The target is the bacterial chaperone NapD.

Target sequence: MAIAGLLVHTLEEHLEDVEKQIKGMPEMTTYGKHQDQYVVVVAEAPSDQMEERVDHIKELEGVLTIYTTYVTIEDEI

Starting nanobody, numbered sequentially along the chain: QVQLQESGGGLVMTGGSLRLSCAVSGRTLSIGNYAWFRQAPGKEREFVSGMEVLGGNTYSADSVKDRFTISRDKTKNTVYLQMNSLKPEDTAVYYCAAAKFGLLGLLLEEEGYDYWGQGTQVTVSS

Folding the sequences together gives this model.
């Protein structure tokens, strides 16, 4: 399993909708909004699936990009 | 466990192009950052180009940003550096690097990378 800290950069008018959609993703936990343009997210998923899960967020309407604040792997198999 | 092997270096004329490859073997850190660094004779090793796997952002040193492009093939587990419009000052040993951990602020620094290849020589002649 891997853990990633993400700042999801959104258009301001899409911020609430993006947060709501991310809350619906089982691998994602939201920790509020930052500067009215970022959703603070912690993702936990198998390391070989994490990129696909994050890509789903990037494809949401209004998402400009995603910055990774940290990445760690709790364990590897 | 993670091993990096660079290839694609060689001798090329000024203005030419090369594509470097970095084969990633072992258990892949698919979410870790990748970068290319280079070391010219008599100089310190320097950042060339890097990528955040999550989110897809890429970064390049100012000296190469219009000429070099980092990319990745997920299915081949390979990172590339496309080098165009090569100049004699690009002559160096090029190293591929991968991060097990990612921290904001370390993407351009050697300390941000845990695994390193052995390097491949690029020589650009006049």
């Amino acid at each position: 399993m891997a853990i990633a800290g993400l700042l999801v950069h959104t258009l301001e008018e899409h911020l609430e909708d993006v947060e709501k959609q991310i809350k619906g993703m089982p691998e994602m936990t939201t920790y509020g909004k930052h500067q009215d343009q970022y959703v603070v997210v912690v993702a936990e998923a198998p390391s070989d699936q994490m990129e696909e899960r994050v890509d789903h967020i990037k494809e949401l309407e209004g998402v400009l990009t995603i910055y990774t604040t940290y990445v760690t792997i709790e364990d590897e198999i | 466990q993670v091993q990096l092997q660079e290839s694609g270096g060689g001798l090329v004329m000024t203005g030419g192009s090369l594509r470097l490859s970095c084969a990633v073997s072992g258990r892949t850190l698919s979410i870790g950052n990748y970068a290319w660094f280079r070391q010219a004779p008599g100089k310190e090793r320097e950042f060339v180009s890097g990528m955040e796997v999550l989110g897809g952002n890429t970064y390049s040193a100012d000296s190469v940003k219009d000429r070099f492009t980092i990319s990745r093939d997920k299915t081949k587990n390979t990172v590339y550096l496309q080098m165009n419009s090569l100049k004699p000052e690009d002559t160096a040993v090029y190293y591929c690097a991968a991060a097990k951990f990612g921290l904001l602020g370390l993407l351009l620094e050697e300390e941000g990378y845990d695994y390193w290849g052995q390097g491949t020589q690029v020589t650009v002649s006049s």

All structures and binding outcomes here are computed predictions, and none has been measured.

## Mutant 1: G55P

If G55P is made, the binder is predicted to bind far worse. In CDR2, the backbone of G55 hydrogen-bonds to the target's helix residue K58, but with proline no reliable pose emerges. Proline's ring may forbid a backbone shape this loop needs.

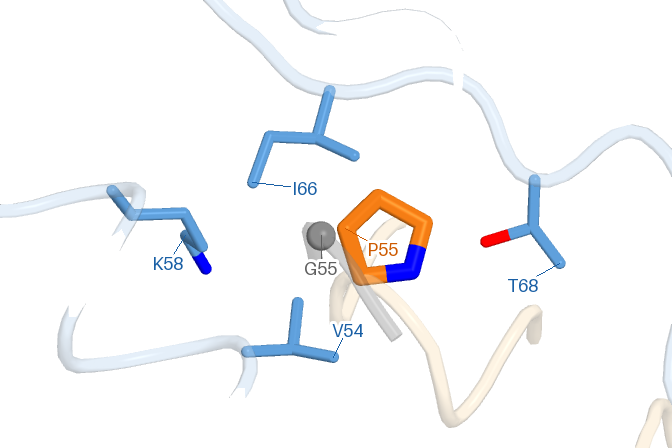
G55P near target V54, K58, I66 and T68, with the old side chain gray, the new one orange and target residues blue. In every panel, a dashed line is a polar contact in that particular model; only those that persist from model to model count as bonds in the text.

## Mutant 2: S30I+F101Y

S30I+F101Y strengthens predicted binding, and this mutant becomes the template. In CDR1, position 30 gives up its hydrogen bond to the target's S47 backbone, while its neighbor L29 gains contact with target S47 and D48. In CDR3, Y101 keeps phenylalanine's contact with target T72 and adds V71, which binder L54 now also reaches. The extra packing may outweigh the lost bond, though neither change can be credited alone.

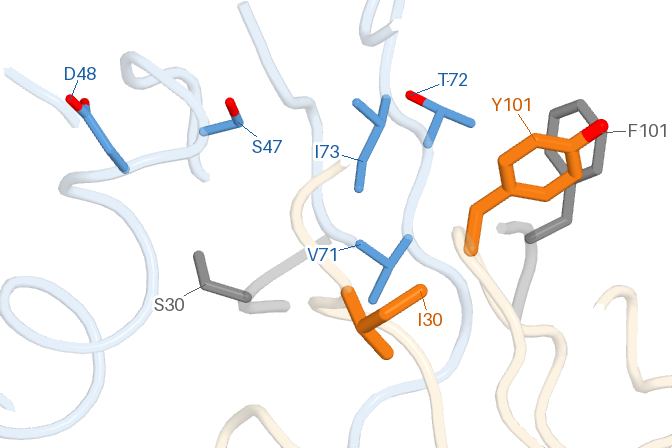
S30I+F101Y with target S47, D48, V71, T72 and I73.

## Mutant 3: V53G

With V53G in place, the binder is expected to fall far below the template. V53 in CDR2 only grazes the target's E51, yet glycine leaves no dependable pose. So light a contact hardly explains this; perhaps valine's branched side chain steadies the loop.

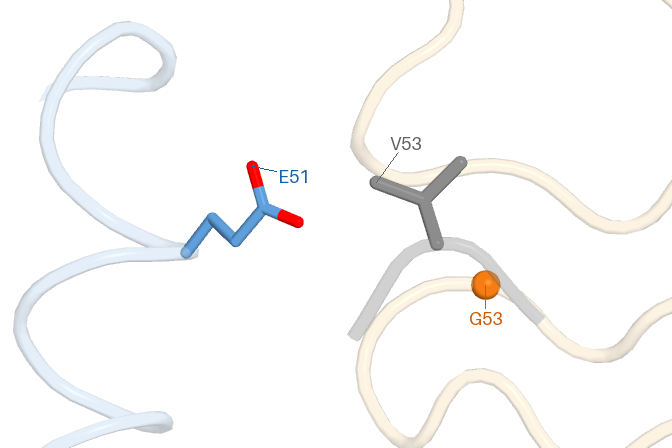
V53G beside target E51.

## Mutant 4: E52Q+L107I

The E52Q+L107I mutant should bind more strongly, by prediction, and becomes the template. In CDR2, Q52 keeps glutamate's hydrogen bond to the target's T68 backbone and also packs against that residue. Binder L54 and L104 gain packing on target T68 and T69, respectively. A neutral amide may settle against this strand more easily than a charge does. Position 107 in CDR3 has no lasting target contact before or after.

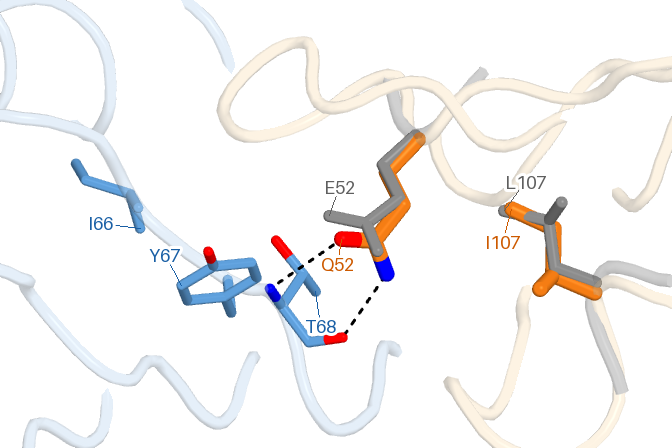
E52Q+L107I with target I66, Y67 and T68.

## Mutant 5: I31T+L54A

Make I31T+L54A, and modelled binding is far worse, with no trustworthy pose. In the template, I31 of CDR1 rests on target S47 and V71, while L54 nestles among target M50, E51, V54, T68 and V71. Both replacements remove hydrophobic bulk, probably leaving this patch between helix and strand underfilled.

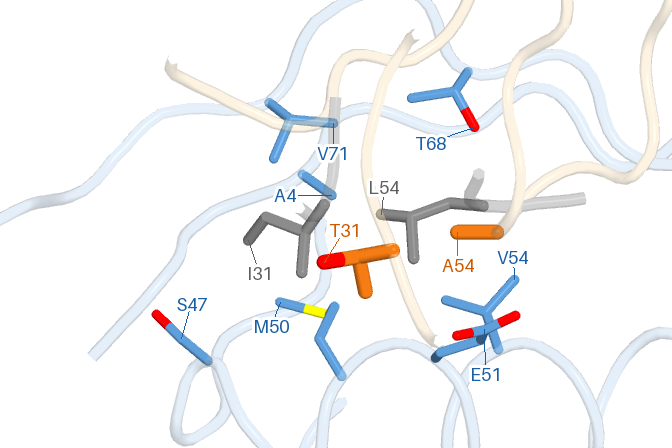
I31T+L54A laid onto the earlier design's pose, with target A4, S47, M50, E51, V54, T68 and V71.

## Mutant 6: Y59G

Y59G sharply weakens predicted binding. Y59 in CDR2 merely brushes the target's Y67. Glycine loses that touch, and binder L54 also stops packing against target T68. This knock-on effect suggests that the tyrosine helps position the loop.

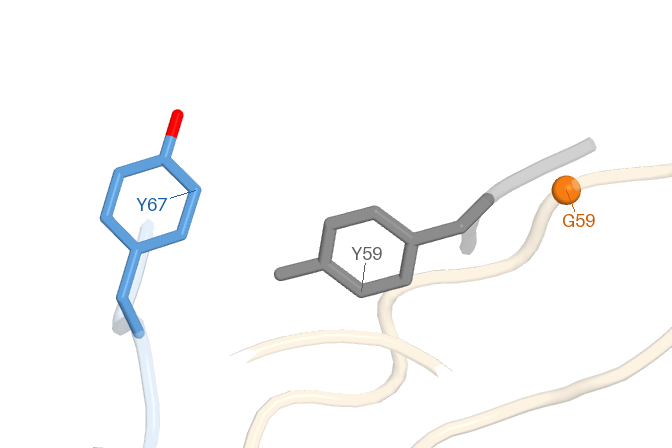
Y59G beside target Y67.

## Mutant 7: Q52L+Y101F

Carrying Q52L+Y101F, the binder is predicted to trail the template badly. L52 still lies against target T68 but cannot make glutamine's hydrogen bond. F101 keeps the contacts with target T72 and I73 and touches V71 too. The missing bond is the visible suspect, although losing tyrosine's hydroxyl may also matter.

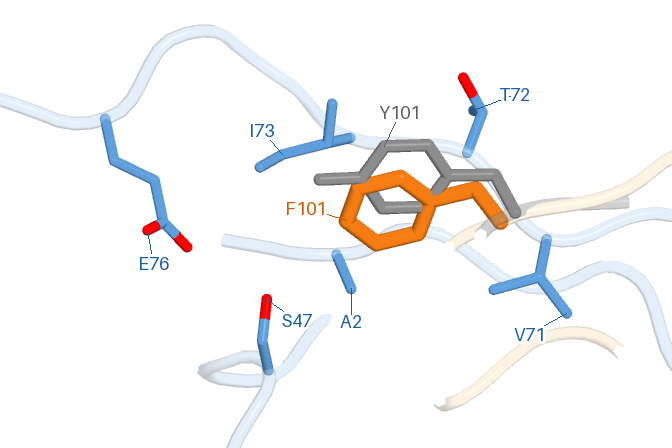
Y101F with target A2, S47, V71, T72, I73 and E76.

## Mutant 8: V53E+Y101F

The V53E+Y101F mutant is expected to bind far more weakly, and it finds no convincing pose. In the template, V53 leans on target E51 and Y101 on target T72 and I73. Placing one glutamate beside another could cause repulsion, but that cannot be separated from the effect of Y101F.

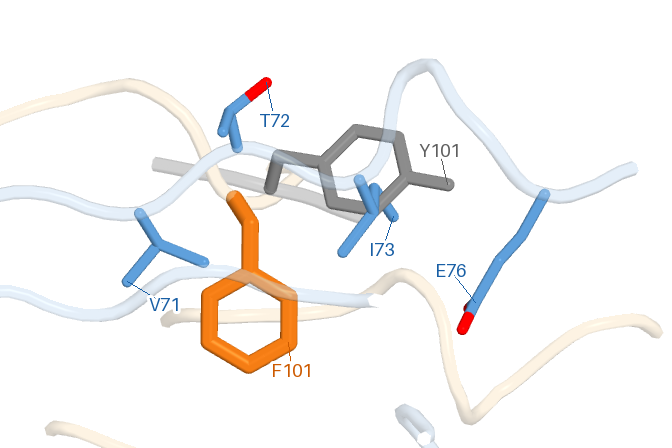
Y101F with target V71, T72, I73 and E76.

## Mutant 9: L54T+G56Q

If L54T+G56Q is made, predicted binding drops steeply and the pose becomes uncertain. Threonine is shorter and more polar than leucine, so it probably fills the spot by target M50 and V54 poorly. Binder G56 only skims target K58, and a glutamine there might crowd the turn.

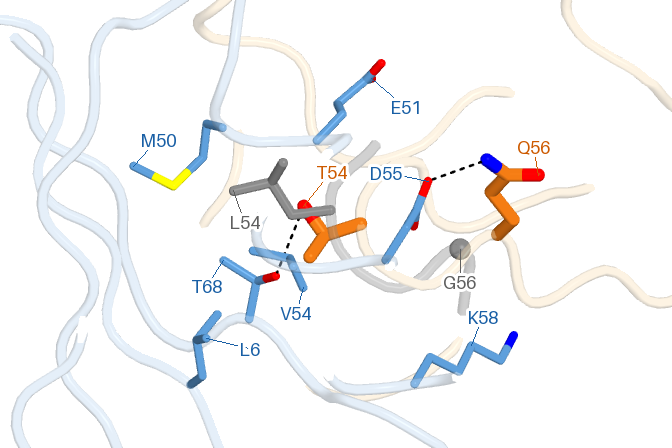
L54T+G56Q with target L6, M50, E51, V54, D55, K58 and T68.

## Mutant 10: L54N+G102E

L54N+G102E greatly weakens modelled binding, again leaving no credible pose. Asparagine is close to leucine in size but brings a polar amide to a largely hydrophobic patch. In CDR3, G102 pairs backbone to backbone with target V71, an arrangement glutamate could disturb. Either change might be responsible.

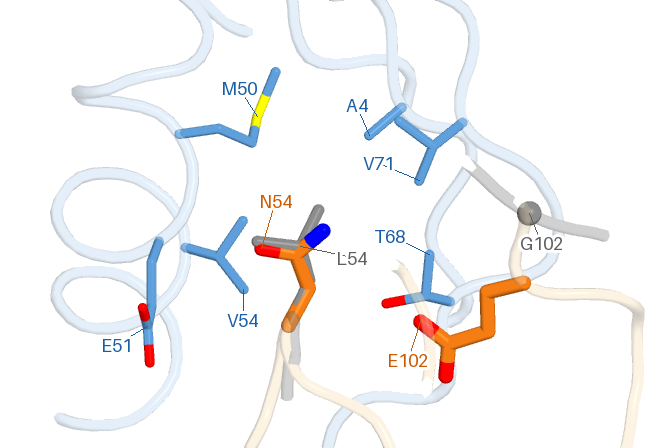
L54N+G102E with target A4, M50, E51, V54, T68 and V71.

## Mutant 11: L29I+Q52L

With L29I+Q52L, the binder is predicted to underperform the template. I29 covers target S47 and D48 just as leucine does. L52, however, loses the hydrogen bond to target T68 and hardly reaches that residue, making it the likelier cause.

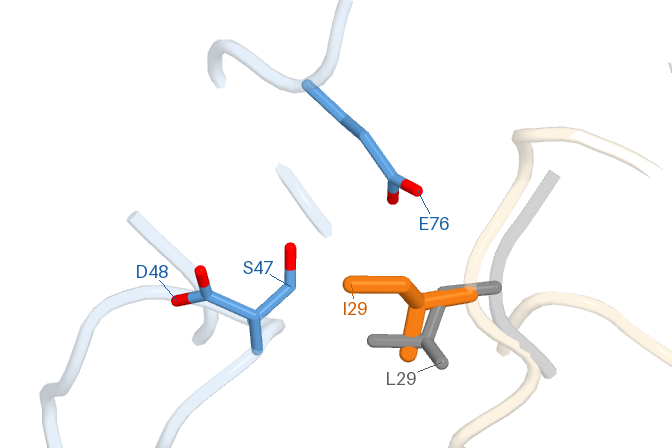
L29I with target S47, D48 and E76.

## Mutant 12: Q52N

The Q52N mutant shows far weaker computed binding, with no reliable pose. Asparagine keeps the amide but is one carbon shorter. Presumably it cannot both reach the target's T68 backbone and pack there as glutamine does.

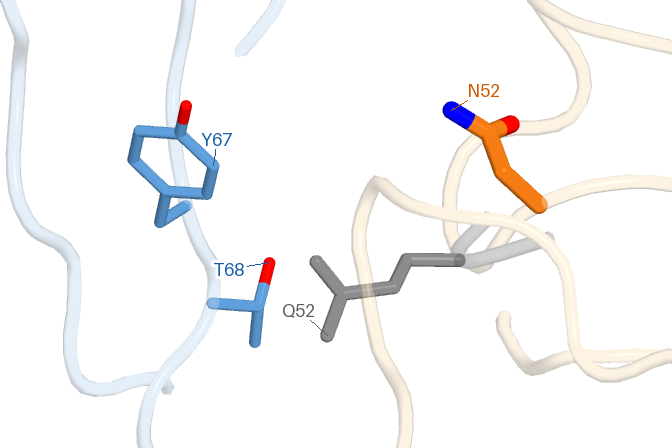
Q52N beside target Y67 and T68.

## Mutant 13: L29I

If L29I is made alone, the binder is predicted to bind better, so this becomes the template. Both side chains contact target S47 and D48, so the contacts do not explain the gain. The result does point to Q52L as the liability in mutant 11.

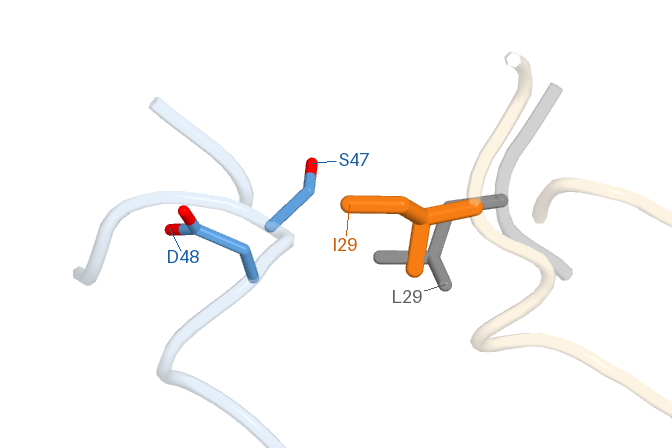
L29I beside target S47 and D48.

## Mutant 14: Q52E

Q52E, which restores the starting residue, weakens predicted binding. Glutamate retains the hydrogen bond to the target's T68 backbone but loses the packing. This single change shows a preference for the neutral amide, and suggests that E52Q contributed to the gain in mutant 4.

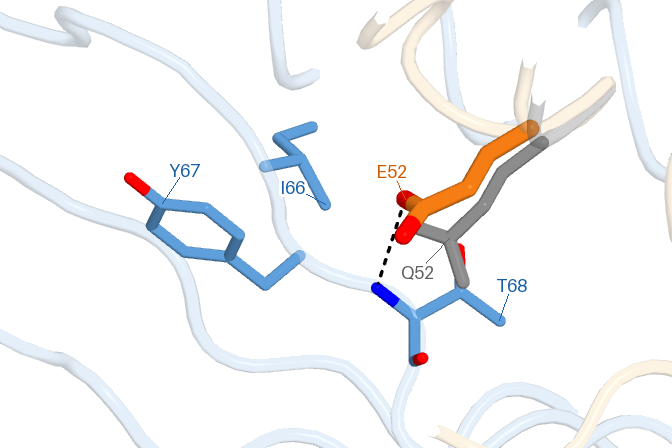
Q52E with target I66, Y67 and T68.

## Mutant 15: G102W+L104T

With G102W+L104T in place, expected binding falls below the template's. W102 lies against target T69 and V71, and T104 hydrogen-bonds to the T69 backbone, but both original backbone-to-backbone bonds disappear. Binder L54 also loses its packing on target T68, as does L103 on target Y70. The new contacts seem a poor trade for close pairing with the strand.

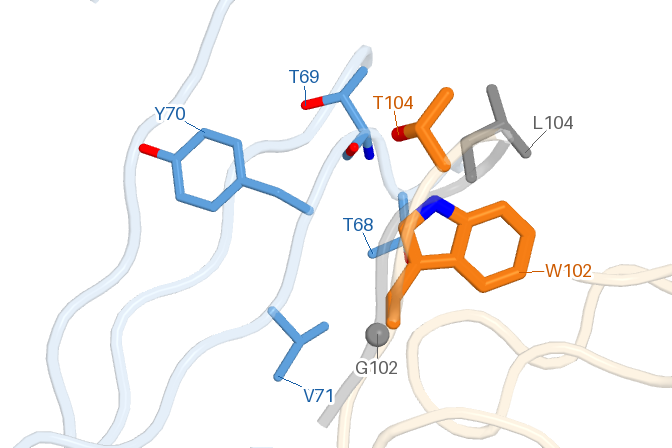
G102W+L104T with target T68, T69, Y70 and V71.

## Mutant 16: I29T+Q52H

The I29T+Q52H mutant is predicted to bind far more weakly. T29 keeps target D48 but loses S47, and H52 has no persistent contact. The damage spreads: binder I31 leaves target V71, and L54 loses both its packing and its backbone hydrogen bond at target T68. Histidine's rigid ring may fit poorly here, though I29T could share the blame.

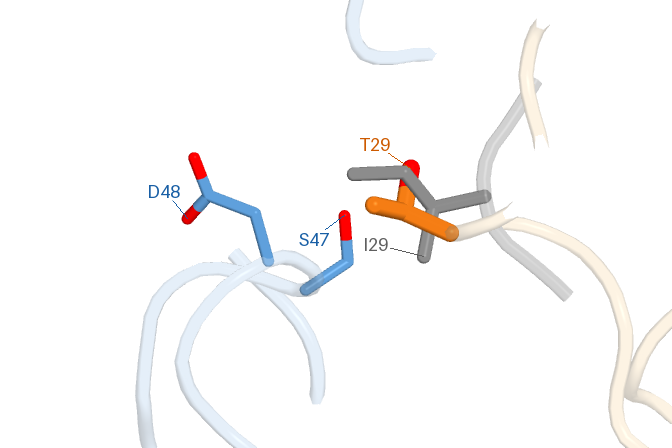
I29T beside target S47 and D48.

## Mutant 17: Q52L+L103F

If Q52L+L103F is made, modelled binding is worse. In CDR3, F103 rests against target Y70 as leucine does, while L52 again forfeits the hydrogen bond and only grazes target T68. Whatever the aromatic ring offers, it apparently does not cover that loss.

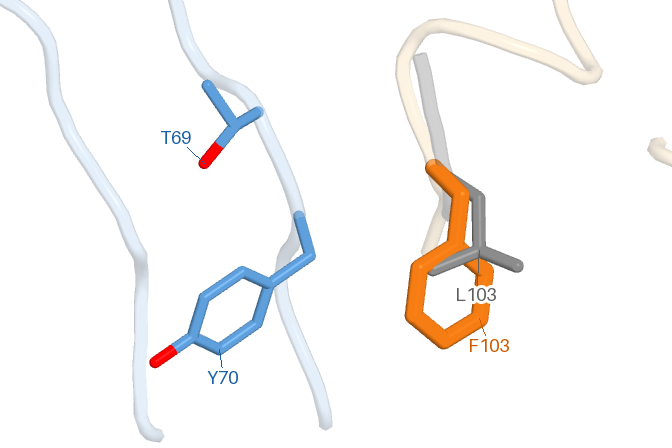
L103F beside target T69 and Y70.

## Mutant 18: K100R+L104T

K100R+L104T weakens predicted binding. In CDR3, K100 has no stable contact, and arginine just brushes target I73 and E76. T104 keeps the backbone pairing with target T69 and adds hydrogen bonds to the T68 and T69 backbones, but loses leucine's packing. That packing may be worth more than the added bonds, though neither change is tested alone.

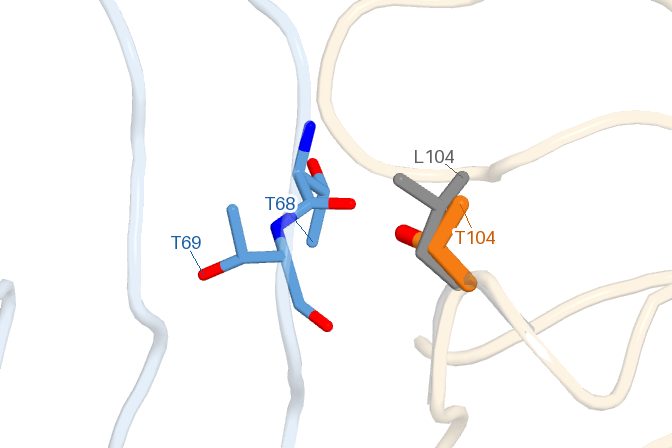
L104T beside target T68 and T69.

## What the target wants

The best design is mutant 13, which carries L29I+S30I+E52Q+F101Y+L107I. It is predicted to bind far better than the starting nanobody, with moderate confidence in the modelled interface.

Final sequence: QVQLQESGGGLVMTGGSLRLSCAVSGRTIIIGNYAWFRQAPGKEREFVSGMQVLGGNTYSADSVKDRFTISRDKTKNTVYLQMNSLKPEDTAVYYCAAAKYGLLGLILEEEGYDYWGQGTQVTVSS

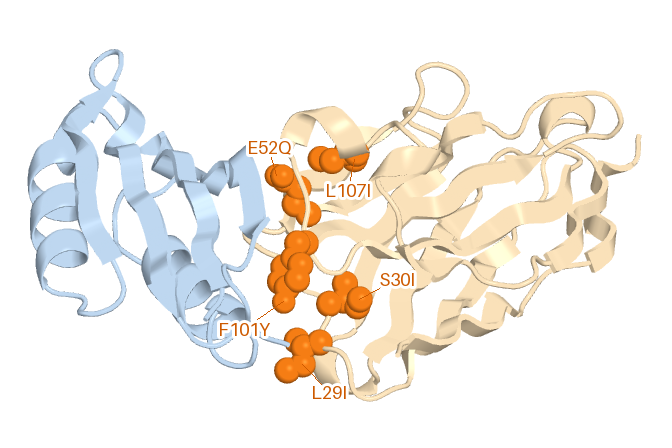
The whole final complex, with the target pale blue, the binder pale orange and side chains that differ from the start as orange spheres.

The predictions favor a binder that pairs with the target's T65–T72 strand and packs against the nearby helix. In CDR2, glutamine suits position 52, plausibly because it is neutral and long enough to both hydrogen-bond and pack at target T68. Leucine at 54 bridges helix and strand; every mutant with a smaller or polar residue there fares badly, though each carries a second change. V53, G55 and Y59 are each worth keeping despite their few contacts.

In CDR3, the models favor Y101 against target V71–I73, with G102 and L104 pairing with the backbone of target V71 and T69. In CDR1, they favor isoleucine at 29 and 31, covering target S47, D48 and V71. Binder N57 hydrogen-bonds to target T65 and I66, and framework R72 and K74 form salt bridges with target E51 and D55, respectively, but these three positions are untested.

The changes to avoid, on these predictions, are proline at 55, glycine at 53 or 59, and glutamate, asparagine, leucine or histidine at 52. Trading hydrophobic packing for polar groups, or crowding the backbone pairing at 102, also looks unfavorable.